Reading a minibinder's interface with an HTH gntR-type domain-containing protein

The surface this binder covers is a patch of helices and flanking loops, where charged side chains lie among small and nonpolar ones. It belongs to an HTH gntR-type domain-containing protein, and the binder is a 70-residue miniprotein.

Target sequence: MSLAVRIDLDSPTPHYEQLRAQLAALVTAGDLADGQRLPTVRALANDLGIAPGTVARTYRDLEAAGLVTTRRRVGTLVTAPAATLSRAAVTDAAARFVRLARDHALTDTEIRDVVAAALLVDRRPGGEQPGDDRSGDDRSATVSAG

Starting binder sequence: MTVYEVKIEYYVLNPGGEWVPYVSHRDYYDAEDADAAERLAFEDFSKPDEDDDGDPPFIVRVRARLRPPA

All structures and binding changes here come from computational predictions, not measurements. Substitutions always refer to the binder, and each candidate is built on and compared with the current lead, the best design so far.

1. Say we put p.Glu5Ala into the binder's first strand. Is the prediction a gain, a loss or no real change in binding? No real change. The starting design has no reliably placed binding pose, and Ala5 makes no consistent contact with the target. Trimming away this acidic side chain brings no evident benefit, so the start remains the lead.

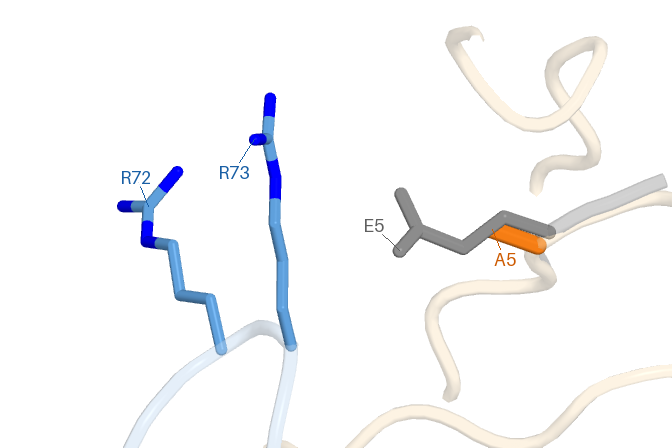
The p.Glu5Ala site, with the old side chain in gray, the new one in orange and target residues Arg72 and Arg73 in blue. In every panel, a dashed line is a polar contact in that particular model; some don't hold up in repeat predictions, and the text doesn't count them.

2. Should p.Tyr22Asp, in the second strand, bind worse than the current lead? Yes, it is predicted to be worse. An aromatic ring gives way to a short acid, but neither design settles convincingly on the target, so contacts cannot explain the drop. The substitution is set aside.

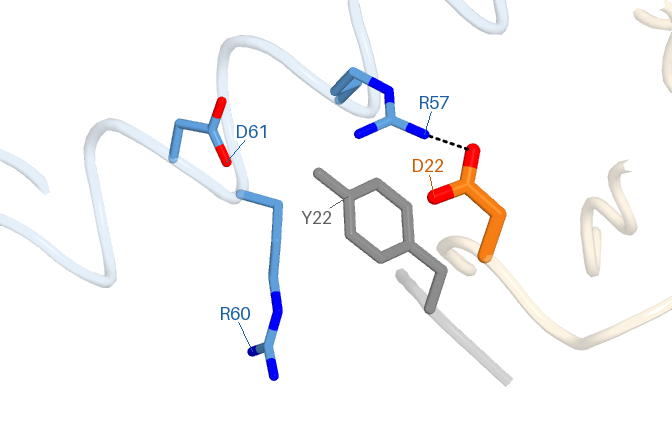
The p.Tyr22Asp site with target Arg57, Arg60 and Asp61.

3. Is the loop substitution p.Asp53Pro an upgrade or a downgrade? A predicted upgrade. The binder now takes a well-defined pose, with its Pro53 resting against target Pro12. Proline offers a nonpolar ring and restricts the backbone, either of which may help seat the loop. This candidate becomes the lead.

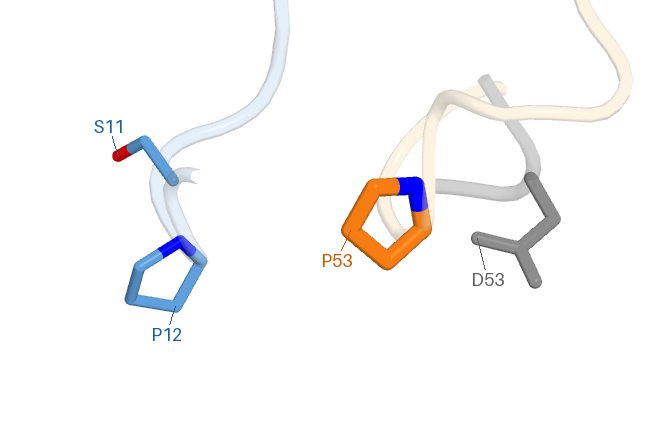
The p.Asp53Pro site with target Ser11 and Pro12, the old binder overlaid on the new pose.

4. Is a candidate with p.Tyr10Phe in the first strand and p.His25Tyr in the second a stronger or weaker binder? Weaker, as modelled. Binder Phe10 lies against target Gly53 and Ala56, as the tyrosine did. Binder Tyr25 keeps the histidine's contact with target Val41 and adds a hydrogen bond to its backbone, while binder Tyr28 gains contact with target Arg73. These additions do not explain the loss, and neither substitution can be blamed alone. Both are dropped.

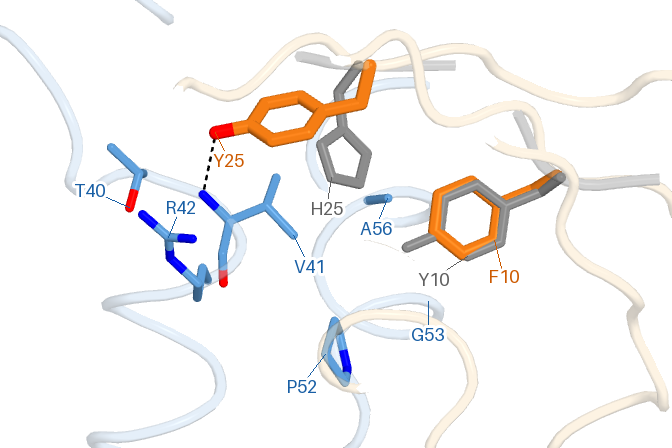
The p.Tyr10Phe and p.His25Tyr sites with target residues including Val41, Gly53 and Ala56.

5. Suppose we introduce p.Lys47Leu into a loop. Gain, loss or no real change? A large predicted loss. Binder Lys47 only grazes target Ala51 and Pro52, yet with leucine the binder has no dependable pose. So faint a contact hardly accounts for the result; a greasy side chain may disturb the loop itself. Lys47 stays.

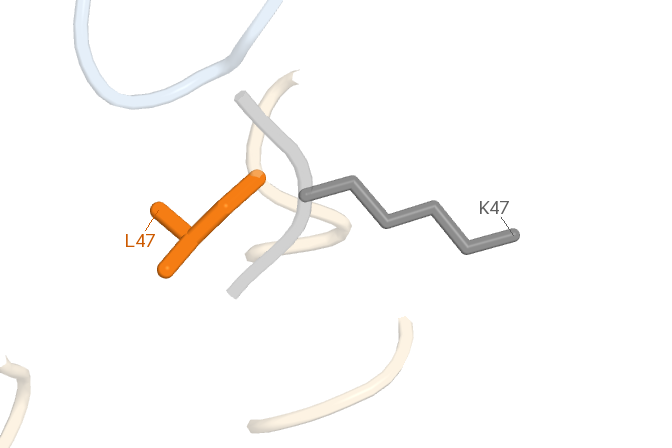
The p.Lys47Leu site, with the variant overlaid on the earlier design's pose.

6. Would p.Glu5Phe together with the loop substitution p.Asp49Tyr bind worse than the current lead? Yes, far worse in the prediction. In the lead, binder Glu5 forms a salt bridge with target Arg72, and binder Asp49 hydrogen-bonds to target His15 and sits against Ala51. With bulky aromatics replacing both acids, the pose becomes uncertain. Losing those polar contacts is a plausible cause, though the two effects cannot be separated. The lead is unchanged.

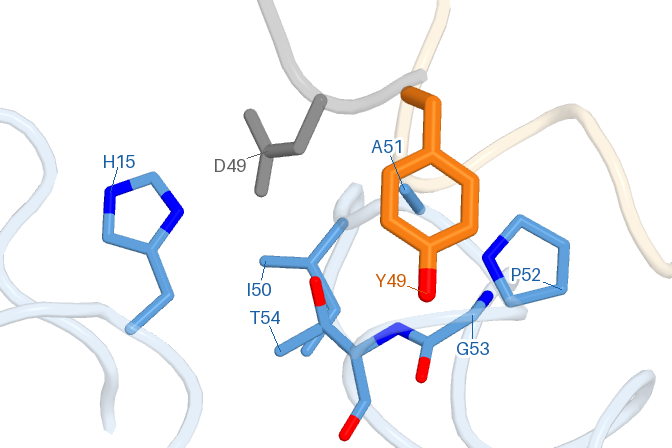
The p.Asp49Tyr site with target His15 and Ile50 through Thr54, the variant overlaid on the earlier pose.

7. Does the loop substitution p.Asp55Met count as an upgrade or a downgrade? An upgrade in computed binding. Binder Asp55 hydrogen-bonds to target Thr54, whereas methionine lays its flexible, nonpolar chain against target Arg57. The pose also shifts. Binder Asp27 trades its salt bridge with target Arg42 for hydrogen bonds to that residue's backbone and to target Thr40, and binder Asp51 meets target His15. Binder Glu5 and Tyr29 lose their polar links to target Arg72 and Arg42, respectively. The benefit may therefore extend beyond the new side chain. Met55 is carried forward.

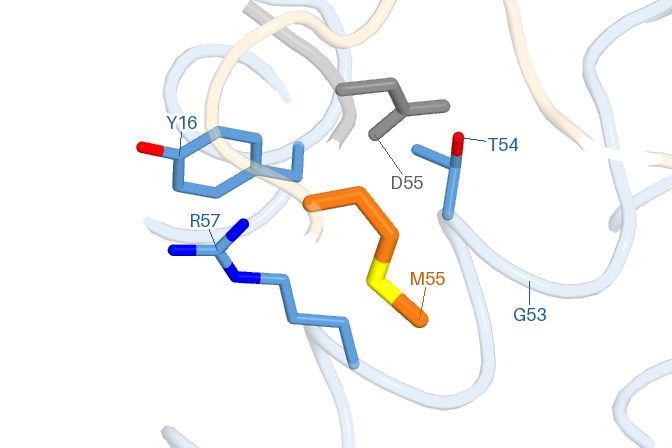
The p.Asp55Met site with target Tyr16, Gly53, Thr54 and Arg57.

8. Is the binder stronger or weaker with p.Tyr22Asp plus p.Arg67Ala in its final loop? It is predicted to be stronger. Binder Tyr22 lies against target Arg57 and Arg60 and hydrogen-bonds to the former; Asp22 forms salt bridges with both and keeps a backbone hydrogen bond to Arg60. Binder Ala67 brushes target Arg73, where Arg67 had no lasting contact. As the pose shifts, binder Glu5 and Asp27 regain their salt bridges, Asp27 gives up its recent hydrogen bonds, and target Ala56 touches binder His25 in place of Tyr10. Better charge matching seems likely, but Asp22 alone fared worse in candidate 2, so any benefit appears to depend on the background or its partner. Both substitutions are kept.

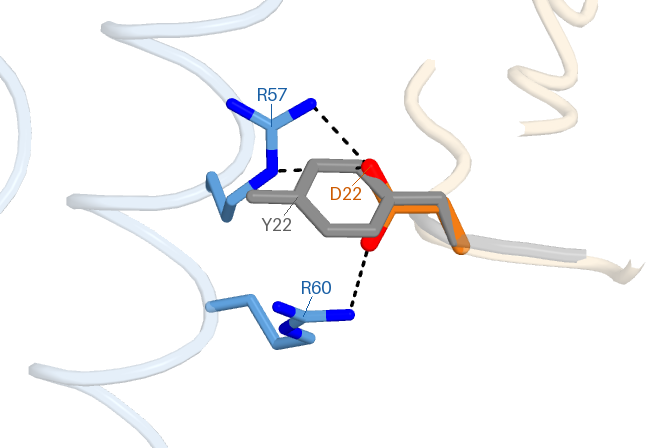
The p.Tyr22Asp site with target Arg57 and Arg60, the old binder overlaid on the new pose.

9. Say we make p.Met55Lys. Does binding rise, fall or hold? It is expected to hold. Binder Met55 now only skims target Arg57; lysine puts a like charge near it, and binder Asp52 loses its contacts with target His15. Since this is tolerated, the gain in candidate 7 may owe more to removing aspartate than to methionine in particular. The lead keeps Met55.

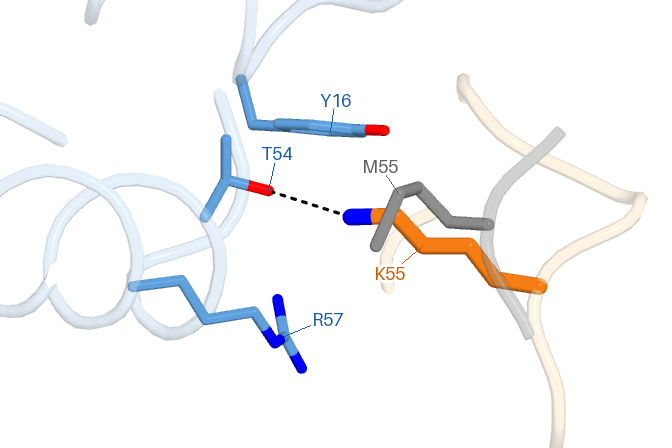
The p.Met55Lys site with target Tyr16, Thr54 and Arg57.

10. Should p.Tyr10Ser bind worse than the current lead? No, it is modelled as about the same. Binder Tyr10 covers target Gly53, while the small serine scarcely reaches target Arg57. Binder Val23 gains contact with that arginine, and binder Phe45 moves from target Arg42 to Val41. Target Arg42 also loses contacts with binder Tyr29 and Asp44 but bonds to the backbone of Tyr28. These exchanges may offset the missing ring. Serine is not adopted.

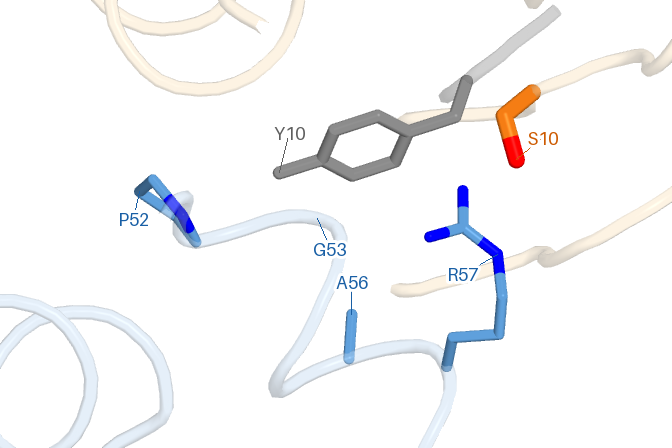
The p.Tyr10Ser site with target Pro52, Gly53, Ala56 and Arg57.

11. Is p.Val23Phe, in the second strand, a step up or down? A step up in predicted binding. Valine touches target Ala56 and Arg60, and phenylalanine spans Arg57 as well. A broad ring plausibly suits the alanine methyl and the arginines' hydrocarbon stems. Binder Tyr28 gains a backbone hydrogen bond to target Arg42, and binder Phe45 and Asp49 settle against target Val41 and His15, respectively. Binder Asp22 loses its backbone bond to target Arg60, and binder His25 leaves Val41. Phe23 joins the lead.

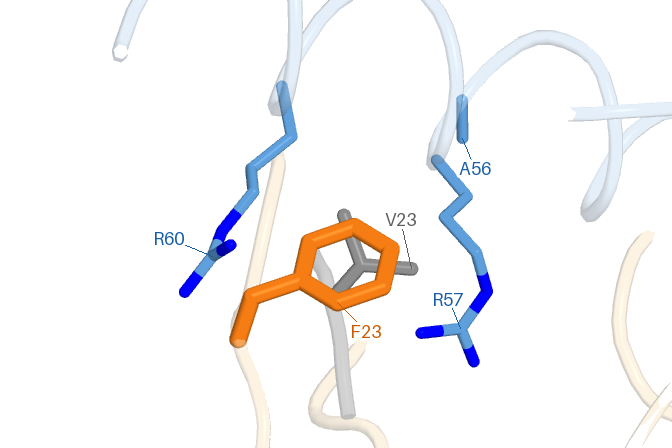
The p.Val23Phe site with target Ala56, Arg57 and Arg60.

12. Do p.Asp49His and the third-strand substitution p.Arg65Leu make a stronger or weaker binder? Far weaker, by prediction. Binder Asp49 nestles against target His15, Ile50 and Ala51, hydrogen-bonding to His15 and the Ala51 backbone; binder Arg65 sits near the like charge of target Arg72. Neither replacement holds a steady contact. The pose shifts, with binder Asp51 engaging target His15 and Ala51, and binder Asp52 the backbone of target Tyr16. Losing the Asp49 network is the likelier cause, although it is not tested alone. Neither substitution is kept.

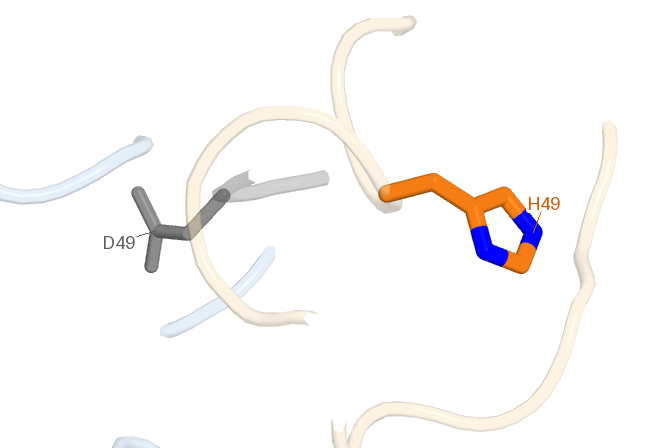
The p.Asp49His site, with the old binder overlaid on the new pose.

13. Suppose the first strand carries p.Val3Leu. Gain, loss or no real change? No real change is predicted. The longer leucine rests on target Arg73, which valine hardly reaches, but binder Met55 loses contact with target Tyr16 and Arg57. The two changes may cancel, and Val3 stays.

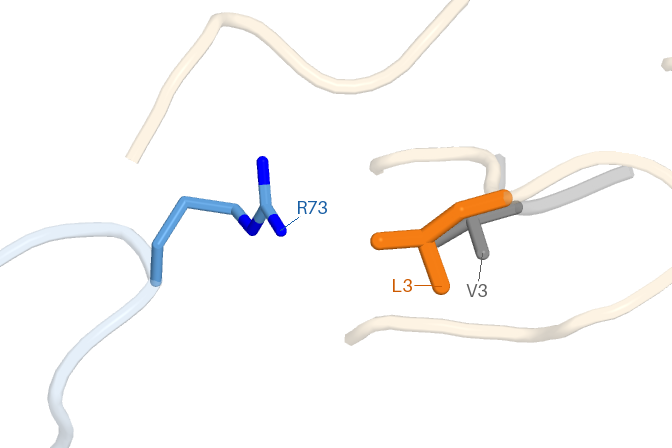
The p.Val3Leu site with target Arg73.

14. Should p.Tyr10Phe with the loop substitution p.Asp51Asn bind worse than the current lead? No, it is expected to bind better. Binder residue 10 sheds a hydroxyl and still covers target Gly53; residue 51 sheds a charge and still grazes target His15, though no longer Leu9. Binder His25 regains contact with target Val41. These modest differences do not clearly explain the gain. Phe10 also appeared in the weaker candidate 4, and neither substitution earns credit alone. Both go forward.

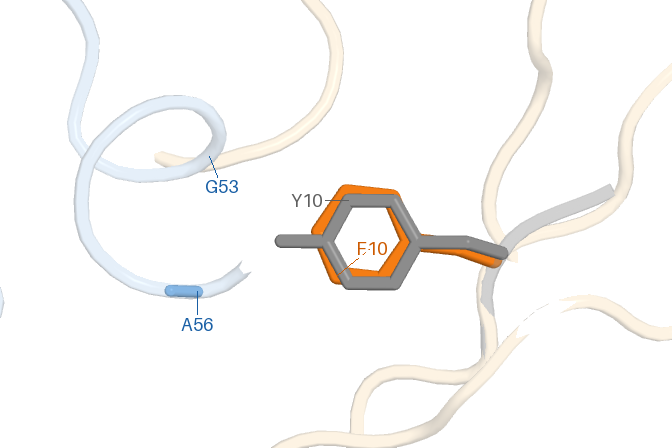
The p.Tyr10Phe site with target Gly53 and Ala56.

15. Is p.Asp27Glu, in the second strand, an upgrade or a downgrade? Neither; the prediction is a sideways move. Both acids lie against target Arg42 and form a salt bridge with it, suggesting that the site accepts an extra methylene when the charge is preserved. Asp27 stays.

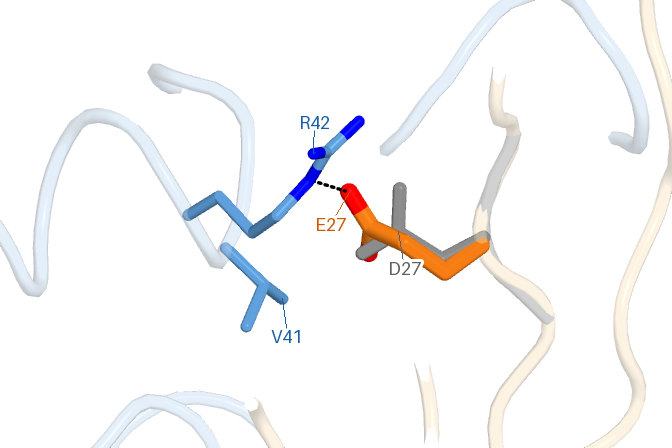
The p.Asp27Glu site with target Val41 and Arg42.

16. Is p.Phe45Tyr, in the binder's helix, stronger or weaker than the current lead? About on par, as computed. Either ring sits against target Val41, Pro52 and Gly53. This nonpolar patch seems to use the ring and gain nothing from a hydroxyl, and Phe45 is retained.

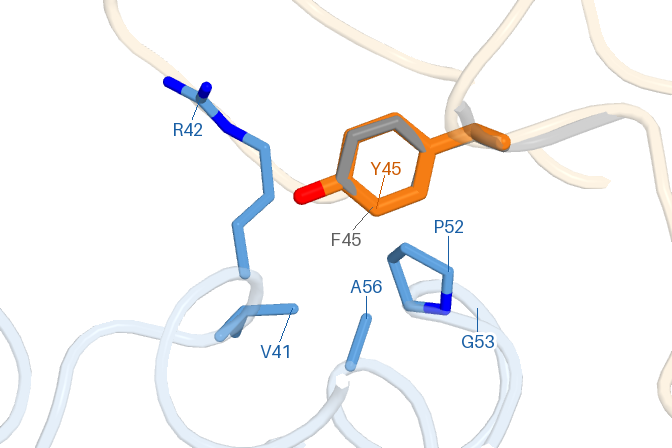
The p.Phe45Tyr site with target residues including Val41, Pro52 and Gly53.

17. Say we introduce p.Asp27Trp. Gain, loss or no real change? A large loss in modelled binding. Tryptophan leans on target Thr40 and gives up the aspartate's contact and salt bridge with target Arg42. Binder His25 loses target Val41, and binder Tyr28 loses hydrogen bonds with target Arg42 and Arg73. Lost charge and added bulk probably combine to unsettle the strand's contacts. The candidate is discarded.

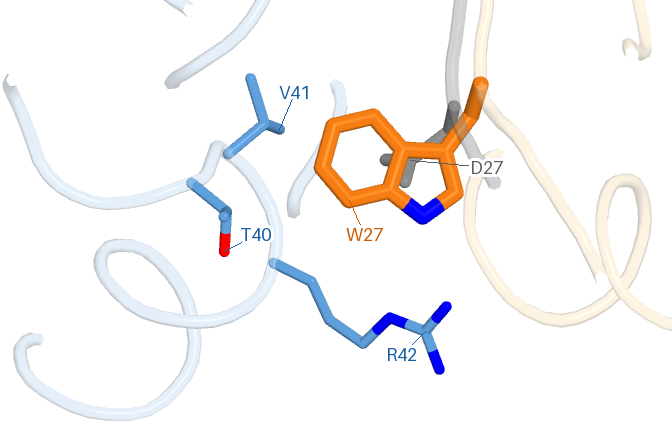
The p.Asp27Trp site with target Thr40, Val41 and Arg42.

18. Would p.Ala70Gln, at the binder's C-terminus, bind worse than the current lead? No, about the same by prediction. Glutamine lies against target Arg73, which alanine only brushes. Chain ends are often mobile, which may be why the added contact counts for little. Ala70 remains.

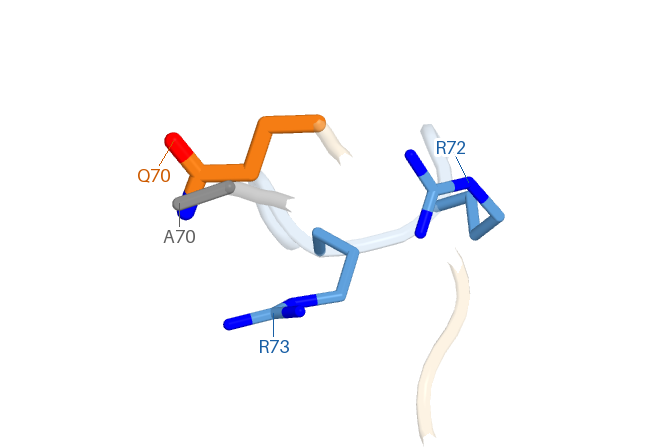
The p.Ala70Gln site with target Arg72 and Arg73.

19. Is p.Asp27Gln an upgrade or a downgrade? A predicted downgrade. The neutral amide still touches target Arg42 but cannot form the salt bridge. Binder Asp22 gains a salt bridge with target Arg60, while binder Ala67 loses contact with target Arg73. Since the similarly sized glutamate is tolerated, charge is probably what position 27 needs. Asp27 is kept.

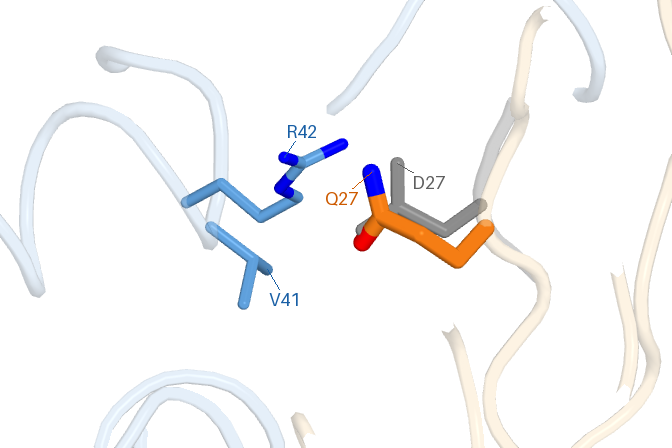
The p.Asp27Gln site with target Val41 and Arg42.

The best design overall is candidate 14, which carries p.Tyr10Phe, p.Tyr22Asp, p.Val23Phe, p.Asp51Asn, p.Asp53Pro, p.Asp55Met and p.Arg67Ala. It is predicted to bind far better than the start, through a confidently modelled interface.

Final binder sequence: MTVYEVKIEFYVLNPGGEWVPDFSHRDYYDAEDADAAERLAFEDFSKPDENDPGMPPFIVRVRARLAPPA

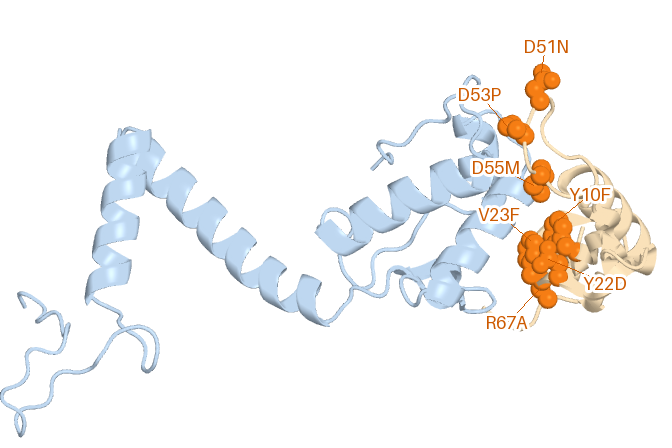
The whole final complex, with the target in pale blue, the binder in pale orange and the side chains that differ from the start as orange spheres.

Against this target, the predictions favor acids placed opposite its arginines. The clearest case is aspartate or glutamate at binder position 27, facing target Arg42. Binder Glu5 and Asp22 pair with target Arg72 and Arg57, though their individual value is less certain. Binder Asp49 appears to anchor its loop through hydrogen bonds to target His15, Thr54 and the Ala51 backbone.

The predictions also favor rings over the target's nonpolar surfaces: binder Phe23 across target Ala56 and the neighboring arginines, phenylalanine or tyrosine at binder position 45 on target Val41, Pro52 and Gly53, and binder Pro53 against target Pro12. Binder His25, Tyr28 and Tyr29 extend the second strand's contact to target Val41, Arg42 and Arg73. Binder positions 3, 10, 55 and 70 allow some variety.

The changes to avoid in the binder, on these predictions, are a neutral or bulky residue at 27, leucine at 47 and, on the evidence of paired substitutions only, tyrosine at 25 or a ring in place of Asp49. An extra contact alone does not assure better predicted binding.